# Side-chain changes in a nanobody directed at bacterial glutaredoxin

The target is a bacterial glutaredoxin.

Target sequence: MADTVLALLDGVDEMLVAKGKNIQRYDLGRERPDDDELRGLMLGRSGKLRAPTIRQGNRLLVGYNQDLVAELL

Starting nanobody, numbered sequentially along the chain: QLQLVESGGGLVQAGGSMRLSCAASGFSDIAVMGWHRQAPGKQRELVAKILSGNPFIDDSVKGRFTISRDNTKNTVYLQMNSLKVEDTAVYYCAAIDPSSSYAFPYWGQGTQVTVSS

Here is the predicted structure of the unmutated complex.
């Protein structure tokens, strides 16, 4: 999973990462974190993709946050 | 098989009312359902959505449209009142079910609403 997870960012301009009630927003077209940082944001403690990871167009939501899930619609 | 099936569309006179339904099947736990529309030559736009009983209505239709959800049937409804010619569009149902580890918004096939003057 760690070897392939970054492929999910193909065509993604914006990544939104839920950390509890806090939301971290990453503009991947302008200030993209390095690959190790991206893996740390996208993978859980098990090395598996954080659930849920939701793709909508050029946006990727990582982790569960009610407001973010609704915003993707 | 995951499926969103819209119904209730058709032809209506301006000033009239129409109710759209969208039945969801095969989903485990739908967090949000909603309606988008696409008029000829335009981009698809949000009309209304509902999260855990909390509705959102786009400003362009506020006061005329309402949204509700029947959780026992996994069905969302769009009540459209005081319809105008500019409401003519294909109306698409959408849903997000975040229960899987990797997910996408799911879209119905759409239902045509035509408002005649």
């Amino acid at each position: 999973m760690a070897d392939t997870v970054l492929a999910l960012l193909d065509g993604v301009d914006e990544m939104l990462v839920a950390k509890g009630k806090n939301i971290q927003r990453y503009d991947l077209g302008r200030e993209r974190p390095d690959d190790d940082e991206l893996r740390g944001l996208m993978l859980g403690r098990s090395g598996k993709l954080r659930a849920p990871t939701i793709r909508q167009g050029n946006r990727l939501l990582v982790g569960y946050n009610q407001d973010l899930v609704a915003e993707l619609l | 098989q995951l499926q969103l099936v819209e119904s209730g569309g058709g032809l209506v006179q301006a000033g009239g009312s129409m109710r759209l339904s969208c039945a969801a099947s095969g989903f485990s736990d739908i967090a949000v359902m909603g309606w988008h529309r696409q008029a000829p030559g335009k981009q698809r736009e949000l009309v209304a959505k509902i999260l855990s009983g909390n509705p959102f209505i786009d400003d362009s239709v506020k006061g005329r449209f309402t949204i509700s959800r029947d959780n026992t049937k996994n069905t969302v409804y769009l009540q459209m009142n005081s319809l105008k010619v500019e409401d003519t569009a294909v109306y698409y149902c959408a849903a997000i079910d975040p229960s899987s580890s990797y997910a996408f918004p799911y879209w119905g096939q759409g239902t045509q609403v035509t408002v005649s003057s």

Every structure and effect on binding described here is a computational prediction, not an experimental measurement.

(1) A103I, in the nanobody's CDR3, is expected to reduce affinity relative to the starting design, which remains the parent. The backbone of A103 hydrogen-bonds to that of target strand residues T53 and R55. The variant cannot be placed reliably on the target, so its contacts are unknown, but a bulky, branched side chain may obstruct this close pairing.

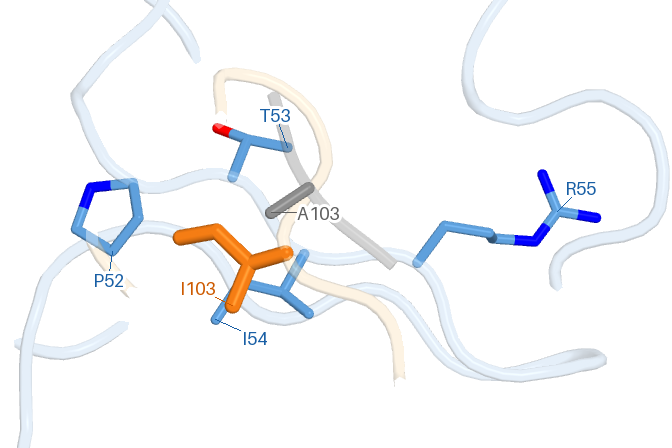
A103I, laid onto the parent's pose, with the old side chain gray, the new one orange and target residues P52, T53, I54 and R55 blue. In every panel, a dashed line is a polar contact in that particular model; the text goes by what most predictions agree on, which may be fewer bonds.

(2) L51F, in CDR2, ranks higher and becomes the parent. Leucine lies against Q66 and A70 of a target helix, whereas phenylalanine keeps only A70. The flat ring may cover that small side chain better, although the contacts alone do not explain the gain.

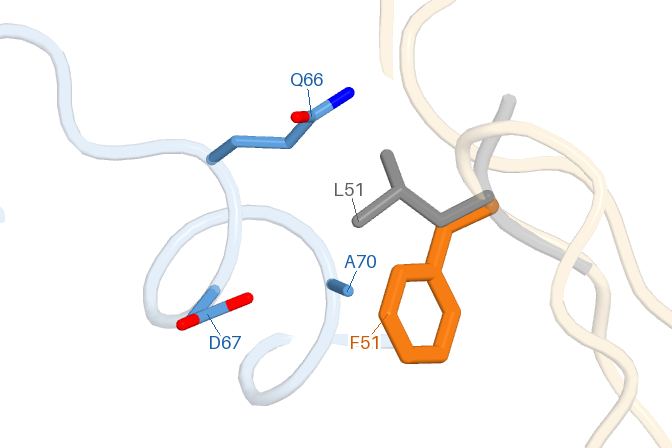
L51F beside target residues Q66, D67 and A70.

(3) S101P, in CDR3, ranks far lower. Serine shares a backbone hydrogen bond with target T53, and the variant has no dependable binding geometry. Proline lacks an amide hydrogen and restricts the backbone, either of which could upset pairing with the target strand.

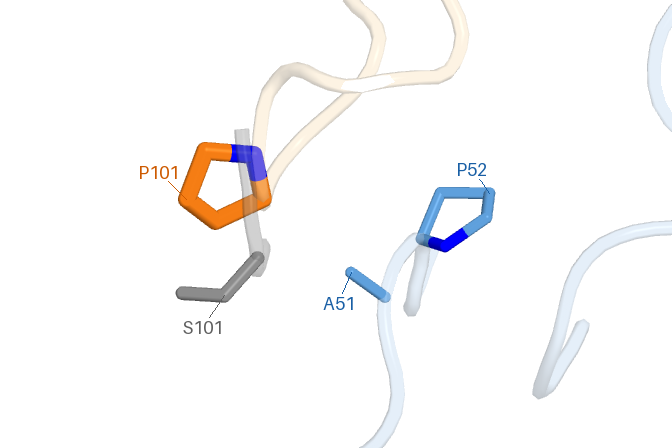
S101P near target residues A51 and P52.

(4) The neighbouring change S100L is expected to reduce affinity. Serine and leucine both merely graze target P52, so the contacts offer no clear cause. One possibility is that the hydrophobic leucine is left exposed.

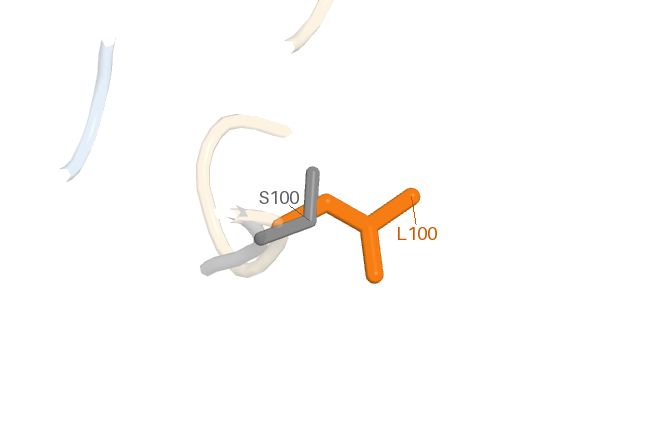
S100L, with no target residue close enough to be drawn.

(5) S101R is expected to enhance affinity greatly and is carried forward. Arginine keeps serine's backbone hydrogen bond with target T53, adds one to the backbone of L49, and rests against L49 and A51. Taken with the proline result, this suggests that the position rewards a long side chain with hydrogen-bond donors, provided the strand pairing survives.

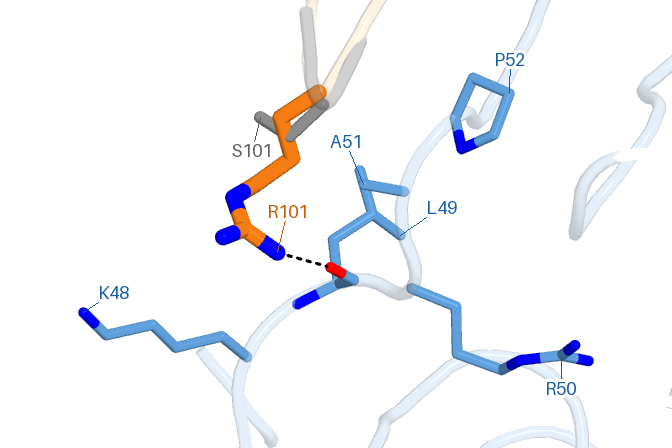
S101R alongside target residues K48 to P52.

(6) With V32W, in CDR1, the design ranks far lower. Valine touches target V69, A70 and L73, while tryptophan touches I54 and V69. Binder I96 also loses target V69, and binder P98 loses P52 and Y64, suggesting that the large indole crowds CDR3 away from its own contacts.

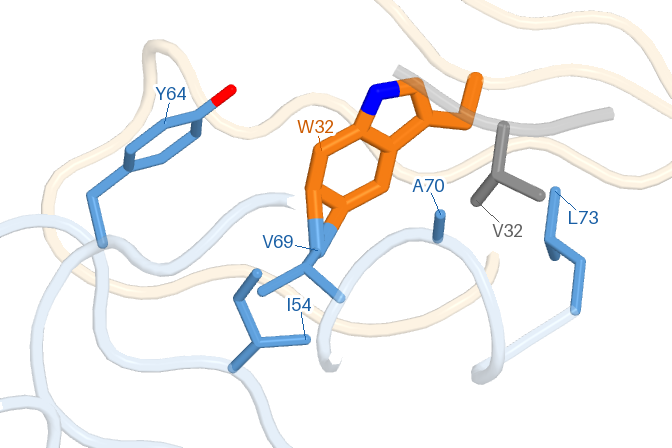
V32W among target residues I54, Y64, V69, A70 and L73.

(7) P105L, in CDR3, is expected to reduce affinity sharply. Proline sits against target Q56, whereas the variant's placement is too uncertain to assign contacts. The proline ring may hold the loop in a shape that suits the target strand.

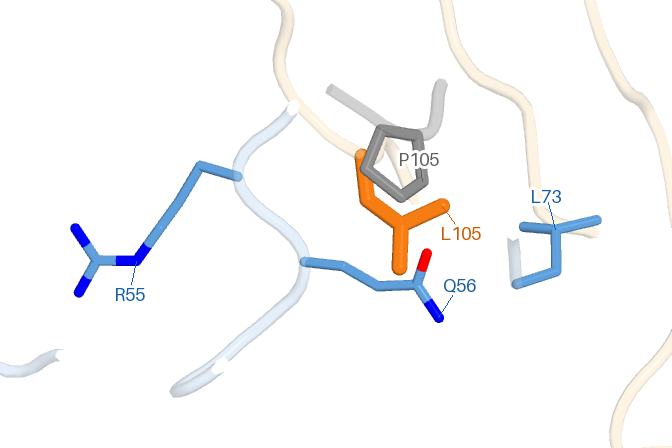
P105L near target residues R55, Q56 and L73.

(8) S52Y, in CDR2, leaves the ranking essentially unchanged and is not retained. Serine only brushes target Q66, and tyrosine finds no lasting partner. Elsewhere, binder K49 gains hydrogen bonds to the target backbone at E71 and L72, and binder F51 reaches Q66. These gains may be offset as binder V32 loses target V69 and A70, and binder I96 loses I54.

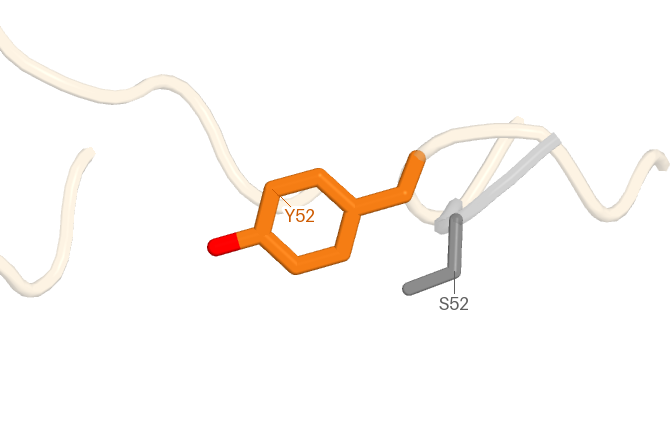
S52Y, with the parent laid onto the variant's pose and no target residue near enough to show.

(9) P98L, in CDR3, ranks higher and joins L51F/S101R in the parent. Leucine preserves proline's contacts with target P52 and Y64 and extends to I54, plausibly filling this hydrophobic patch more fully. Binder K49 gains hydrogen bonds to the target backbone at E71 and L72, and binder F51 meets Q66, while binder V32 and I96 lose A70 and V69, respectively. The same K49 and F51 gains accompany the neutral S52Y, so leucine's own packing seems the likelier cause.

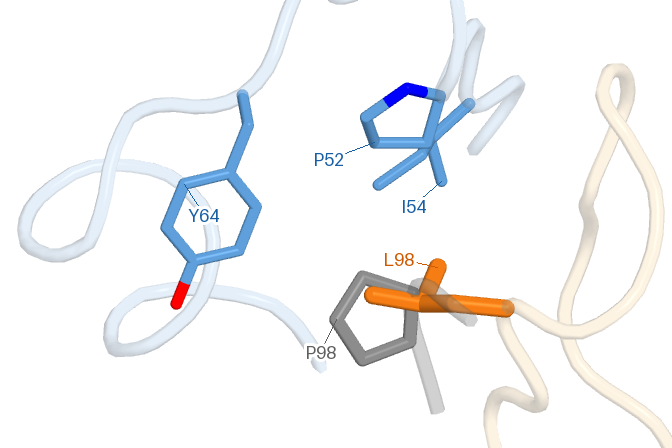
P98L with target residues P52, I54 and Y64.

(10) Y102T, in CDR3, ranks far lower than this new parent. Tyrosine spans target L8, L49, T53 and R55, but threonine scarcely reaches L49 and T53. A hydroxyl on a short side chain appears to be no substitute for the ring.

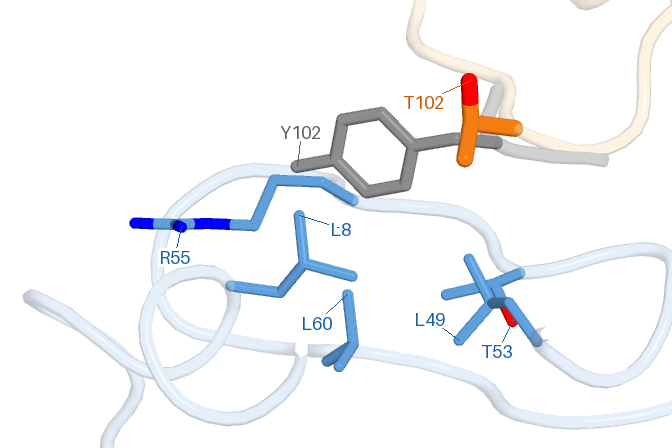
Y102T with target residues L8, L49, T53, R55 and L60.

(11) Y102I is expected to reduce affinity substantially. Isoleucine retains target L8 and L49 but gives up T53 and R55, and closer contact between binder F104 and R55 does not make up the difference. Hydrophobic character alone therefore seems insufficient.

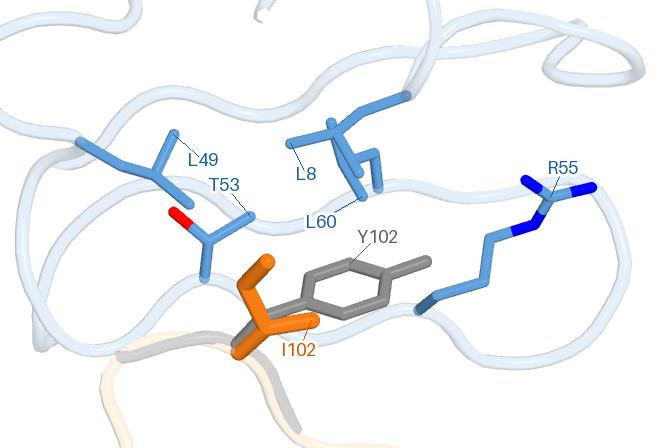
Y102I amid target residues L8, L49, T53, R55 and L60.

(12) For Y102A, the ranking is far lower. Of the target surface covered by tyrosine, alanine only skims L49 and T53. All three replacements are consistent with a need for a broad aromatic side chain bridging the target's leucines and its strand.

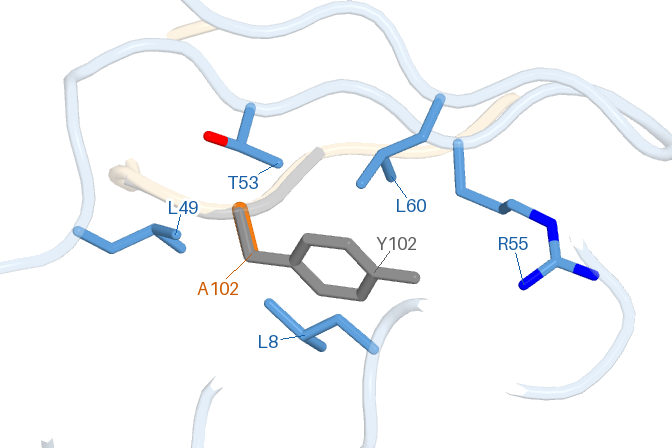
Y102A and target residues L8, L49, T53, R55 and L60.

(13) A95I, near the base of CDR3, ranks about level with the parent and is not adopted. Both residues make only marginal contact with target L73, so the added bulk appears to be tolerated without contributing.

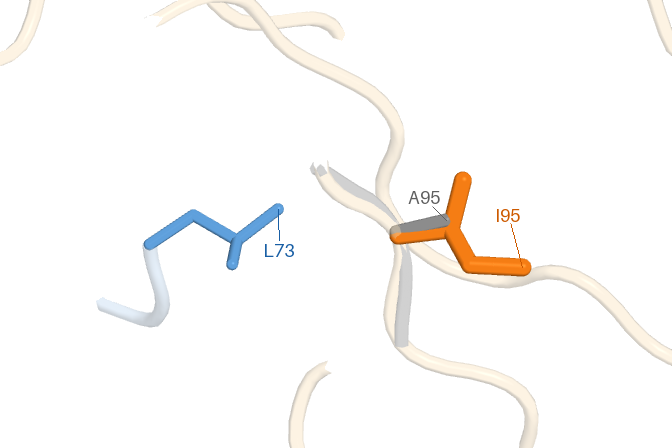
A95I near target residue L73.

(14) F104D, in CDR3, is expected to reduce affinity greatly. In this parent phenylalanine has little contact with target R55. Aspartate lies against that arginine, yet binder A103 loses contact with target I54. Despite the complementary charges, removing the ring may deprive the loop of internal support.

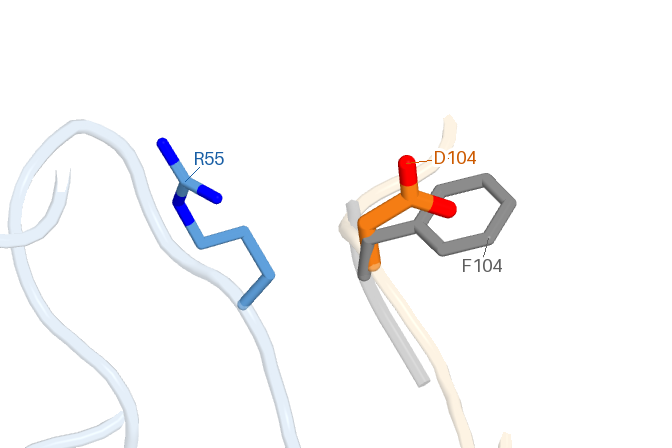
F104D beside target residue R55.

(15) G34F, in CDR1, ranks far lower. Glycine hardly meets target L73, whereas phenylalanine presses against L72 and L73. However, binder V32 and H36 lose their packing with L73, and binder K49 its hydrogen bond to E71. Glycine probably leaves room that the target's C-terminus needs.

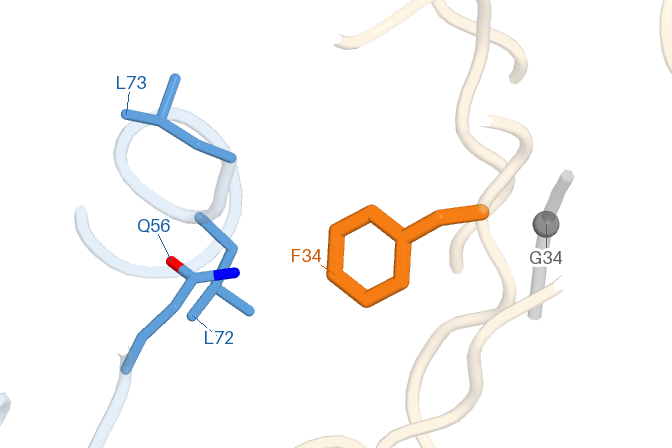
G34F with target residues Q56, L72 and L73.

(16) A95Y is expected to reduce affinity. Alanine's faint contact with target L73 gives way to no consistent contact. Although binder L98 gains target L72, binder F51 loses Q66 and A70, and binder K49 loses its bond to E71. Since isoleucine is tolerated here, the larger tyrosine may exceed the available space and shift the binding face.

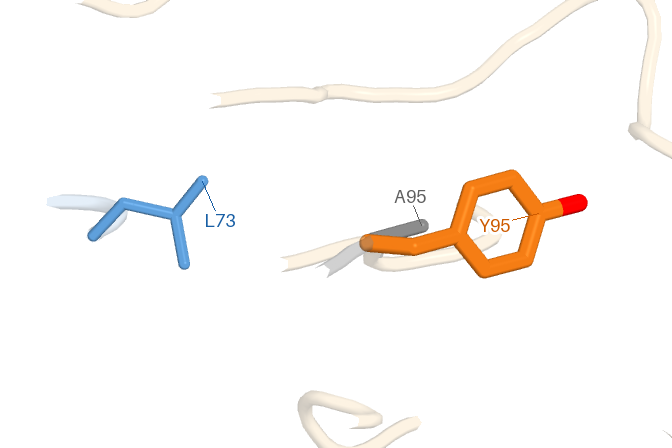
A95Y near target residue L73.

(17) A94F, at the base of CDR3, ranks far lower. Phenylalanine touches target L73 as alanine does, but binder V32 and I96 lose that residue, and binder K49 loses its bond to target E71. As with G34F, the ring seems to crowd the recess that receives L73.

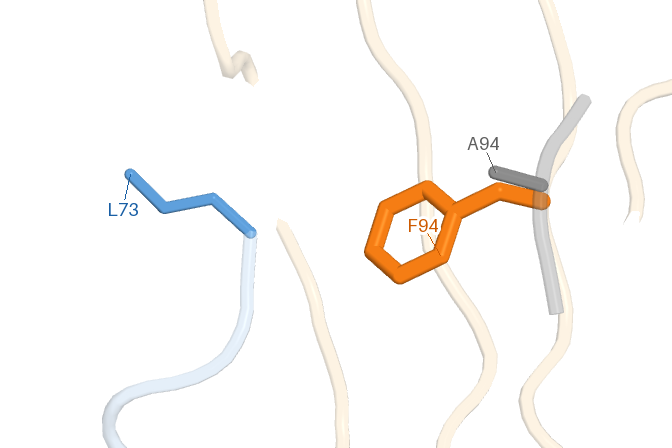
A94F beside target residue L73.

The best design overall carries L51F/P98L/S101R. It ranks far higher than the start, and its interface is predicted with confidence.

Final sequence: QLQLVESGGGLVQAGGSMRLSCAASGFSDIAVMGWHRQAPGKQRELVAKIFSGNPFIDDSVKGRFTISRDNTKNTVYLQMNSLKVEDTAVYYCAAIDLSSRYAFPYWGQGTQVTVSS

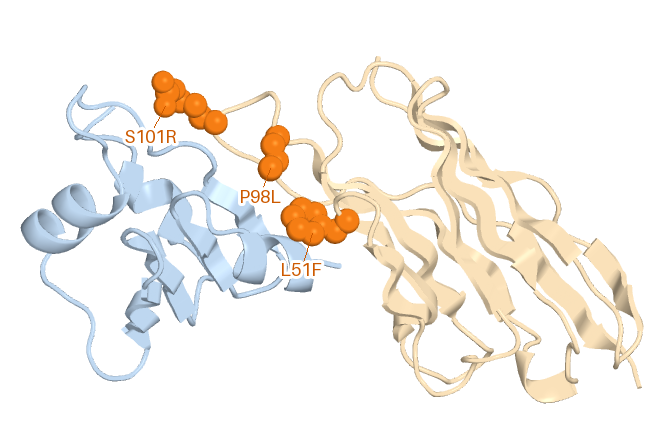
The final complex, with the target pale blue, the binder pale orange and the side chains of L51F/P98L/S101R as orange spheres.

The predictions favor a binder whose CDR3 pairs with the target strand at T53 and R55 through the backbones of positions 101 and 103. This segment does best with a small residue at 103, tyrosine at 102, phenylalanine at 104 and proline at 105. Arginine is preferred at 101, where it bonds to the backbone of target L49, even though it lies close to the like charge of target K48. Leucine at binder position 98 covers target P52, I54 and Y64, and an aromatic ring at binder position 51 lies along the target helix at Q66, V69 and A70.

They also favor an open recess for the target's terminal L73, lined by binder V32, H36, L46, K49, A94, I96 and P105, with H36 and K49 hydrogen-bonding to the target's C-terminal backbone. The changes to avoid in the binder are large aromatics at 32, 34, 94 or 95, leucine at 100 or 105, proline at 101, smaller side chains at 102, isoleucine at 103 and aspartate at 104. Added bulk is predicted to help mainly where it reaches more target surface without displacing the neighbours that hold the strand and the C-terminus.